A tyrosine lies at the middle of the binding site on this target, a bacterial HigA family addiction module antidote protein. Glutamates flank it on its own helix, and valine, tryptophan and leucine side chains form a nonpolar patch nearby.

Target sequence: MSRPPTHPGEYIEETLEELNMSARELSLVLGVPTNRITEIVRGRRGITADTALRIGRWLGTGPDVWMNLQKTWELRTAEQDHGADIERSVRPREVAEADSPVYGT

The starting design is a helical minibinder of 91 residues: MSDDEFEEAERELIRFELKAVRVRRELERAGGDSKSRERLLRKLLRLRRELLRKFDEIEEEFGTDPHMEDLRELFRRVRGLFLRIINKYRR

The two are predicted to dock like this:
């Protein structure tokens, strides 16, 4: 098993360090339980749409960058954890020429 | 390039993307204040120079690695973001 992919919480932690803020201070600003923030920073909790909206408004980034980071982490994690099993058990749909669009000339 | 080296390079580029987005937000909030706009544009231009320097270092070290095309695509996206912000507010 390779090293884990970069969790979005690493970017939150770096932002807190840059702003000299604690996870508790962020939780009060966002209106969420403190352990939600600490678990995200530790890489134990993902960023939900609700959290992305709150962080996005607070930081002025909007939510999309946070959702994209979470999506990327989830896909890479699943590939590392289950990729070989998925390739063994799920075949791509075979596209024969009879199923393909006919291109007239 | 190892998986650790790829992830580190990707993180650096994403950090630049987030910095650019934060400056864009500050520019939007500055409104018509020309002094704030000028300061923020200077910050953005400095960040762009740092981005270009950092990616030149990555290319010098790993440029022949097959996985670099993913990093080049990410770099182009981030560089494009800087360019669009600079062009919007410099004019």
């Amino acid at each position: 098993m390779s090293r884990p992919p970069t969790h979005p919480g690493e970017y939150i932690e770096e932002t807190l360090e840059e702003l000299n803020m604690s996870a508790r201070e962020l939780s009060l600003v966002l209106g969420v339980p403190t352990n939600r923030i600490t678990e995200i920073v530790r890489g134990r909790r993902g960023i939900t749409a609700d959290t992305a909206l709150r962080i996005g408004r607070w930081l002025g980034t909007g939510p999309d960058v946070w959702m994209n980071l979470q999506k990327t982490w989830e896909l890479r994690t699943a590939e590392q954890d289950h990729g070989a099993d998925i390739e063994r058990s799920v075949r791509p749909r075979e596209v024969a020429e009879a199923d393909s669009p006919v291109y007239g000339t | 390039m190892s998986d650790d080296e790829f992830e580190e390079a990707e993180r650096e580029l994403i950090r630049f993307e987030l910095k650019a987005v934060r400056v864009r937000r500050e520019l939007e909030r500055a409104g018509g204040d020309s002094k704030s706009r000028e300061r923020l544009l200077r910050k953005l231009l400095r960040l762009r120079r740092e981005l270009l320097r950092k990616f030149d270092e990555i290319e010098e070290e790993f440029g022949t690695d097959p996985h670099m095309e993913d990093l080049r695509e990410l770099f182009r996206r981030v560089r494009g973001l800087f360019l669009r912000i600079i062009n919007k507010y410099r004019r």

Every structure here is computed, and every binding outcome is inferred from those models rather than measured.

At the start, the binder's first helix lays Ile14 and Leu18 against that tyrosine, the target's Tyr11, with salt bridges on either side. Each step makes one replacement in the template, meaning the best design so far. Replaced residues always belong to the binder and sit on its first helix unless noted.

Step 1 changes Glu7 to Arg. The glutamate rests on the target's Pro5, hydrogen-bonds to its Thr6 and pairs with its Arg76. The variant outperforms the starting design in silico and becomes the template. In a shifted pose, Arg7 meets the target's Pro4, hydrogen-bonds to its Thr6 and forms a salt bridge with its Glu10, while binder Asp3, Phe6 and Glu17 gain contacts. A positive charge probably suits this acidic stretch, though the repositioning may also contribute.

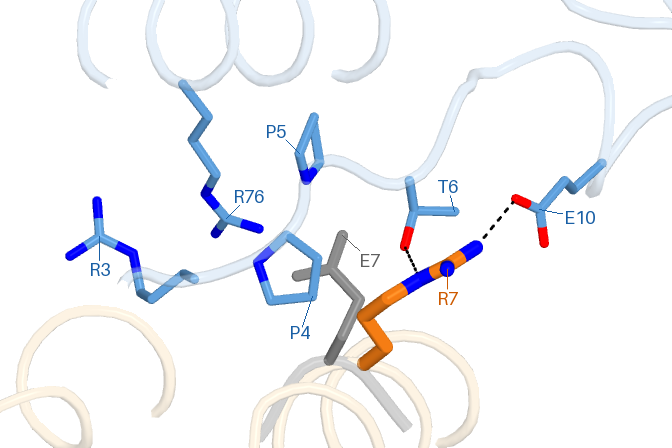
Glu7 to Arg, with the old side chain gray, the new one orange, and target residues including Pro4, Thr6, Glu10 and Arg76 blue. The close-ups each come from a single predicted structure, whose polar contacts are dashed; the text follows the consensus of the predictions, so the two can differ.

Step 2 takes Ile14 to Leu, where the isoleucine nestles against the target's Tyr11 and Leu69. Predicted binding is far weaker. The binder can no longer be placed reliably, and since the two side chains are isomers, the likely issue is shape.

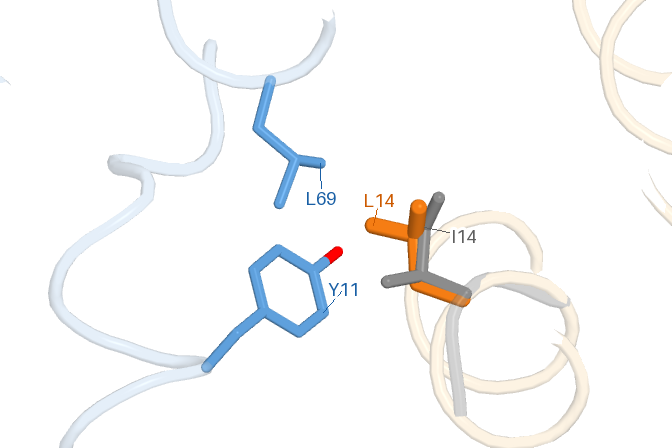
Ile14 to Leu beside target Tyr11 and Leu69, with the variant overlaid on the earlier pose.

Arg15 forms a salt bridge with the target's Glu14, and step 3 changes it to Asp. This is predicted to impair binding severely. No dependable pose emerges, plausibly because a negative charge now faces an acidic surface.

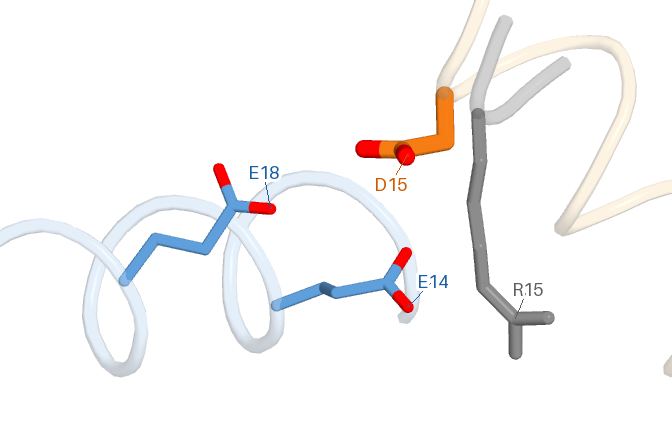
Arg15 to Asp, near target Glu14 and Glu18.

Step 4 tries Arg15 to Lys, keeping a positive charge opposite the target's Glu14. The variant underperforms in silico. Its placement is uncertain, but the result suggests that charge alone is insufficient: arginine reaches farther, and its flat guanidinium group can offer a carboxylate paired hydrogen bonds.

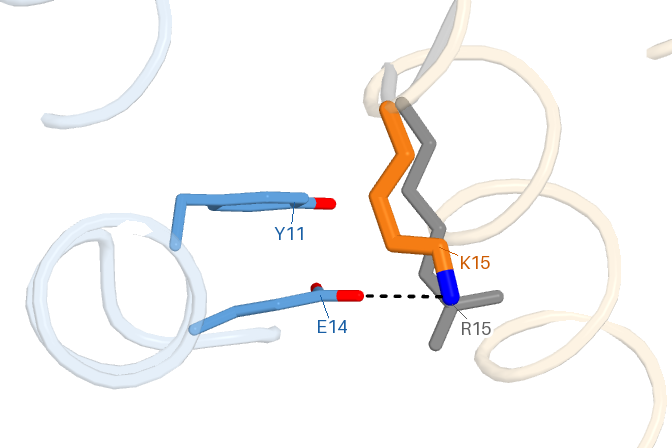
Arg15 to Lys, with target Tyr11 and Glu14.

In step 5, Arg22 to Phe puts an aromatic ring in place of the charge that pairs with the target's Glu18. Predicted binding is weaker. There is no trustworthy pose to inspect, but losing the salt bridge is a reasonable explanation.

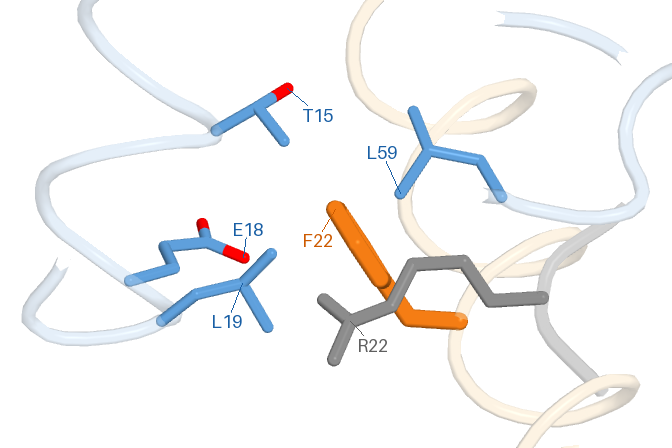
Arg22 to Phe among target Thr15, Glu18, Leu19 and Leu59.

Step 6 returns to the partner of the target's Glu14, changing Arg15 to Tyr. The replacement is predicted to impair binding. The docking is again unresolved, and a rigid, neutral ring presumably cannot reproduce arginine's ion pair.

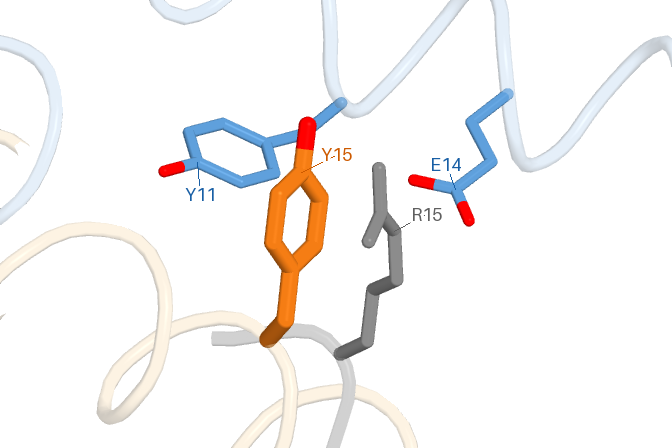
Arg15 to Tyr, alongside target Tyr11 and Glu14.

Step 7 changes Arg11 to Lys. In the template, this arginine pairs with the target's Glu10 and leans on its Tyr11. Predicted binding is stronger, and the replacement is carried forward. Lys11 keeps both interactions and adds packing against the target's Thr6 and a salt bridge to its Glu14, although binder Arg24 loses a hydrogen bond to the backbone of target Thr61. Lysine's compact charged tip may fit better between the glutamates. Notice that the same swap has opposite effects at binder positions 11 and 15.

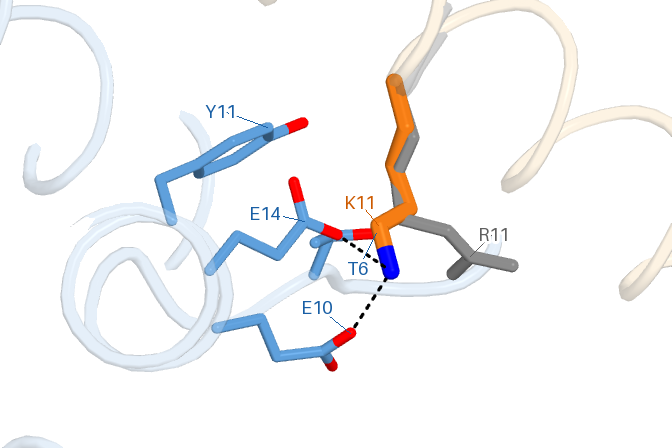
Arg11 to Lys amid target Thr6, Glu10, Tyr11 and Glu14.

Step 8 moves to the third helix for Arg77 to Ala, where the arginine only grazes the target's Asn68. The variant underperforms by a wide margin in silico. Ala77 settles against the target's Val65 and the pose shifts. New contacts form elsewhere, but binder Asp3 and Arg7 leave the target's Pro4, and Lys11 loses its bridge to target Glu10. The arginine's own faint contact does not explain so large an effect; it may help set the binder's orientation.

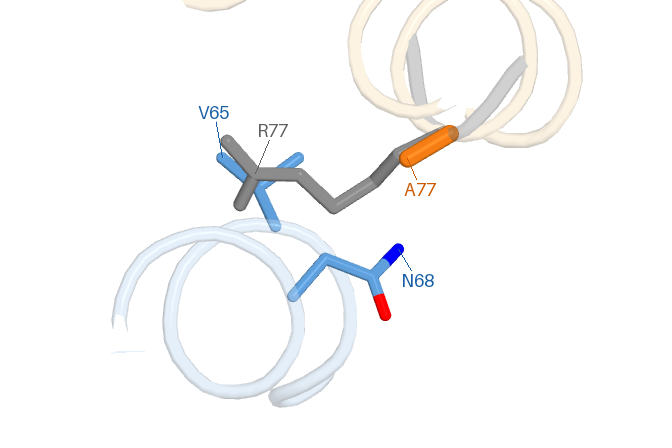
Arg77 to Ala near target Val65 and Asn68, with the old binder superimposed on the new pose.

Step 9, Arg25 to Gly, removes a side chain that lies against the target's Gly60. Predicted binding is far stronger, and this variant becomes the template. Gly25 scarcely reaches that glycine, but binder Arg22 now packs against target Leu59, and Arg24 regains its hydrogen bond to the backbone of target Thr61. Glycine usually costs a helix some stability, so the likely benefit is room for its neighbors to approach the target.

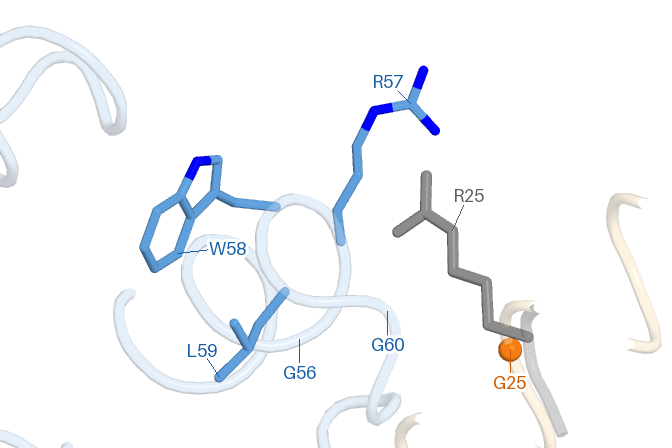
Arg25 to Gly, opposite the target segment from Gly56 to Gly60.

Leu18 touches the target's Tyr11, Val65 and Trp66, and step 10 changes it to Ile. Predicted binding is essentially unchanged, so the template keeps leucine. Ile18 holds on to both aromatic residues without the valine, suggesting some tolerance for a different nonpolar shape.

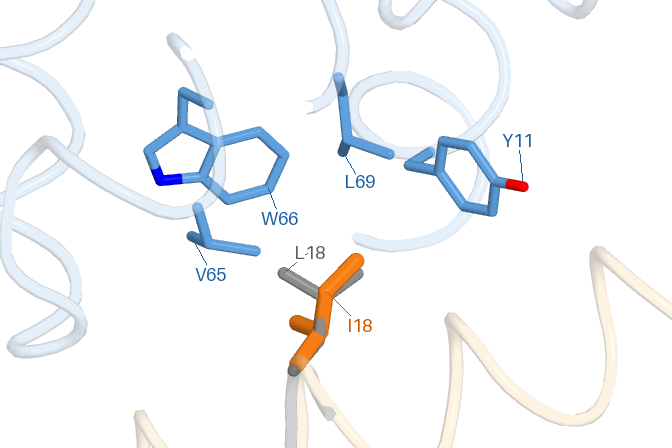
Leu18 to Ile, with target Tyr11, Val65, Trp66 and Leu69.

Step 11 changes Lys11 to Pro. The lysine bridges the target's Glu10 and Glu14 while lying along its Thr6 and Tyr11. The replacement is predicted to impair binding greatly. Pro11 retains only the tyrosine contact, the pose moves, and binder Asp3, Phe6 and Arg7 lose interactions. Proline lacks both the charge and a backbone amide hydrogen, so it probably distorts the helix as well as removing the salt bridges.

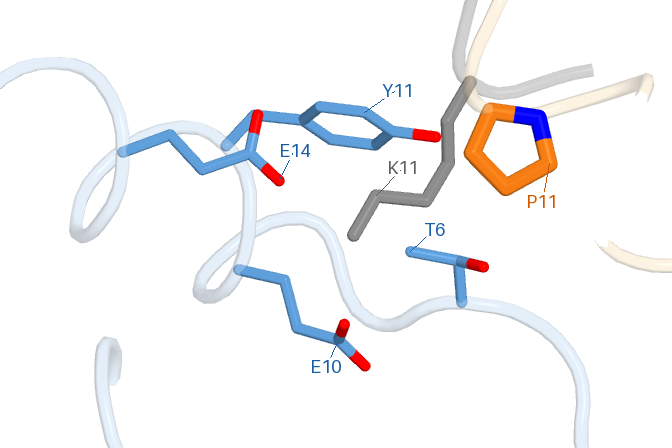
Lys11 to Pro, near target Thr6, Glu10, Tyr11 and Glu14.

Step 12 takes Leu18 to Glu, at the position covering the target's Tyr11, Val65 and Trp66. In silico, the variant underperforms badly. No convincing complex is found, consistent with the cost of burying a carboxylate against nonpolar side chains.

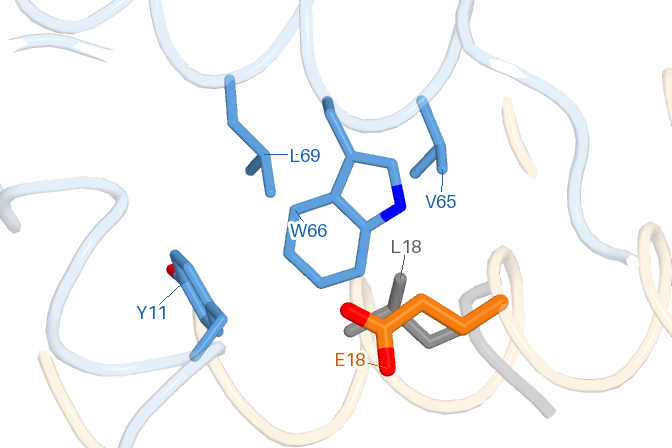
Leu18 to Glu, beside target Tyr11, Val65, Trp66 and Leu69.

With Lys11 to Ile, step 13 puts a branched hydrocarbon where lysine contacts the target's Thr6, Glu10, Tyr11 and Glu14. Predicted binding is much weaker. Ile11 still touches the threonine and tyrosine, but the salt bridges vanish, and binder Asp3, Phe6 and Arg7 all come off the target's Pro4. Packing alone appears insufficient here.

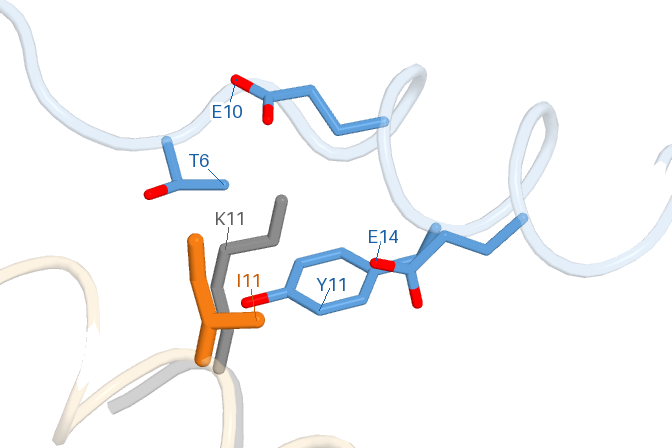
Lys11 to Ile, with target Thr6, Glu10, Tyr11 and Glu14.

Step 14 changes His67 to Tyr on the third helix, where histidine rests against the target's Arg3. The variant performs on a par with the template in silico and is not kept. Tyr67 preserves that contact and reaches the target's Met1, while binder Arg7 gains a hydrogen bond to the backbone of target Pro5. Extra contacts near a potentially mobile chain end may be worth little.

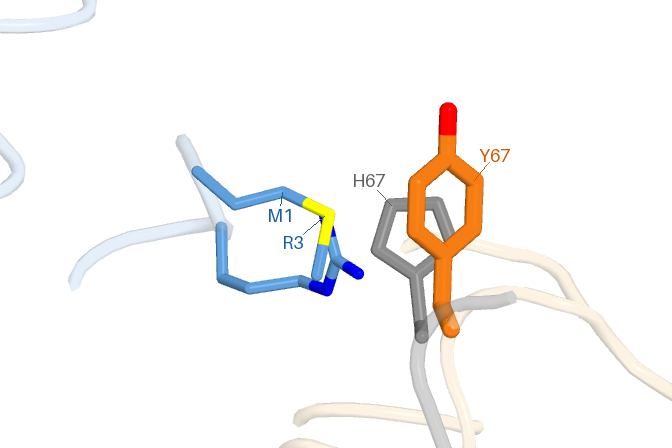
His67 to Tyr, next to target Met1 and Arg3.

Step 15 is Arg7 to Thr, shortening the side chain that engages the target's Pro4, Thr6 and Glu10. This is predicted to impair binding. Thr7 merely brushes the target's Arg3 and Thr6. Binder Asp3 moves from target Pro4 to Arg3, Phe6 also leaves that proline, and Lys11 loses its bridge to target Glu14. Threonine seems to lack the reach and charge to hold this region together.

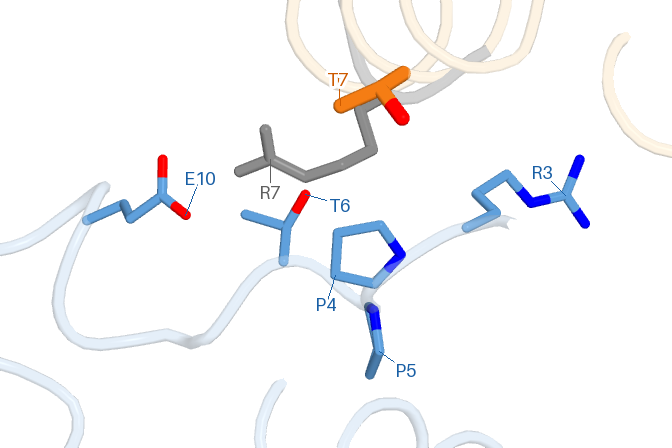
Arg7 to Thr, with the target loop from Arg3 to Thr6 and target Glu10.

In step 16, Arg15 to Gln offers the target's Glu14 a neutral amide in place of its salt-bridge partner. Predicted binding is weaker. Gln15 does hydrogen-bond to the glutamate, but taken with the Asp, Lys and Tyr results, this suggests that arginine's charge and geometry both matter.

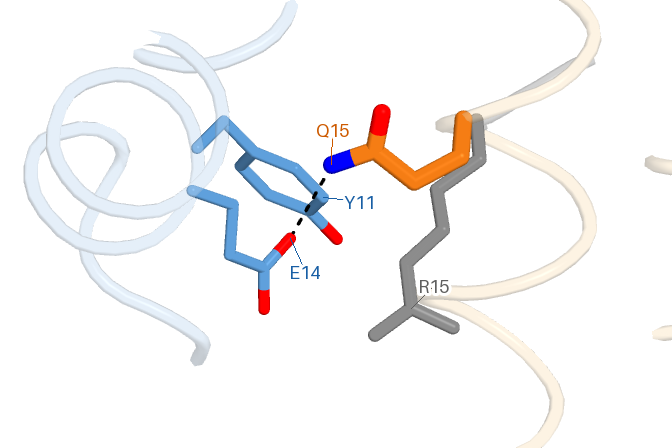
Arg15 to Gln, near target Tyr11 and Glu14.

Step 17 tries Arg7 to Met, a long, uncharged substitute at the contact with the target's Pro4, Thr6 and Glu10. The variant underperforms in silico. Met7 keeps only the packing against the proline, which binder Phe6 loses, and Lys11 again parts from target Glu14. Length apparently cannot make up for arginine's polar tip.

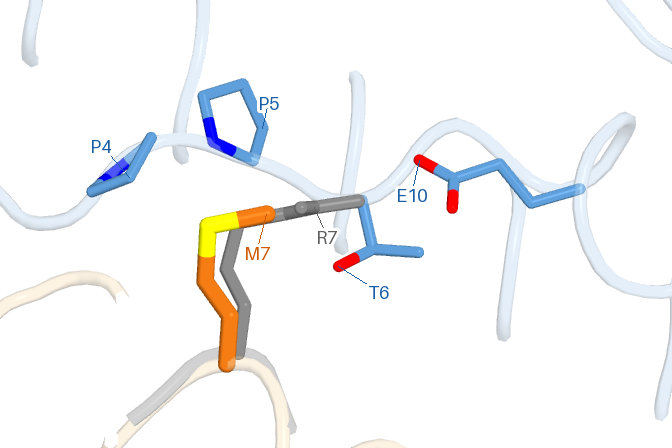
Arg7 to Met, beside target Pro4, Pro5, Thr6 and Glu10.

Arg29 makes only glancing contact with the target's Gly60, and step 18 changes it to Lys. Predicted binding stays about level, and the template is unchanged. Lys29 has no consistent partner on the target, as might be expected at the rim of the interface.

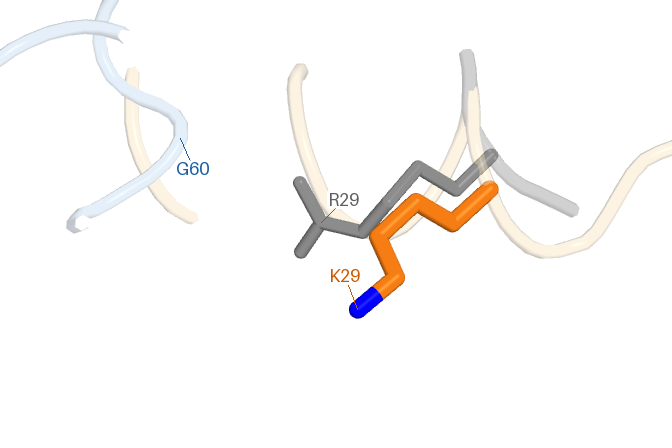
Arg29 to Lys, with target Gly60.

Step 19 changes Ile14 to Phe, enlarging the side chain that sits on the target's Tyr11 and Leu69. The replacement is predicted to impair binding sharply. Phe14 keeps those partners and adds the target's Val65 and Trp66, and binder Glu10 gains a hydrogen bond to target Thr6. However, binder Phe6 and Arg7 lose the target's Pro4, and Lys11 loses its Thr6. The ring may pry the helix away from that loop, so richer local packing can accompany a poorer overall fit.

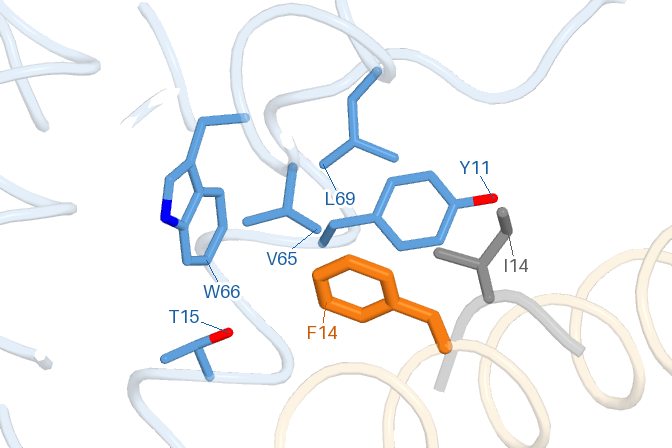
Ile14 to Phe among target Tyr11, Thr15, Val65, Trp66 and Leu69.

The best design overall combines Glu7 to Arg, Arg11 to Lys and Arg25 to Gly. It far outperforms the starting design in silico, and its interface is modelled with confidence.

Final sequence: MSDDEFREAEKELIRFELKAVRVRGELERAGGDSKSRERLLRKLLRLRRELLRKFDEIEEEFGTDPHMEDLRELFRRVRGLFLRIINKYRR

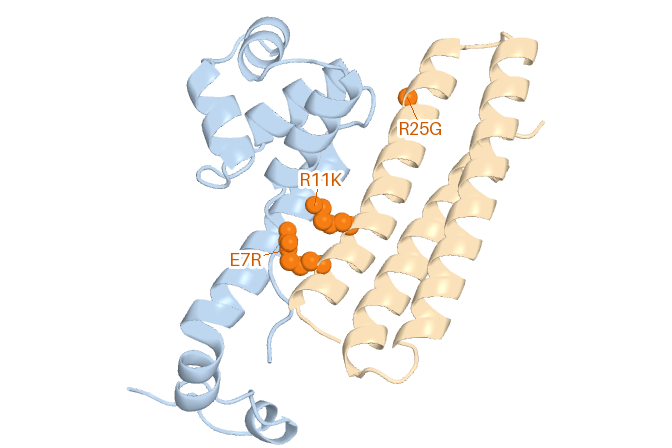
The final complex, with the target pale blue, the binder pale orange, and side chains that differ from the start as orange spheres.

The predictions favor a binder helix with a closely fitted nonpolar center over the target's Tyr11, Val65, Trp66 and Leu69. That means isoleucine at binder position 14, where leucine and phenylalanine both fare much worse, and leucine or isoleucine at 18. Around this center they favor particular positive side chains: Arg7 for the target's Glu10 and neighboring loop, Lys11 between its Glu10 and Glu14, Arg15 for its Glu14, and Arg22 for its Glu18. They also prefer glycine to arginine at binder position 25, opposite the target's Gly60, and arginine to alanine at 77, while positions 29 and 67 tolerate the replacements tried. The changes to avoid, by these predictions, are an acid at 15 or 18, proline at 11, and any loss of positive charge facing the target's row of glutamates.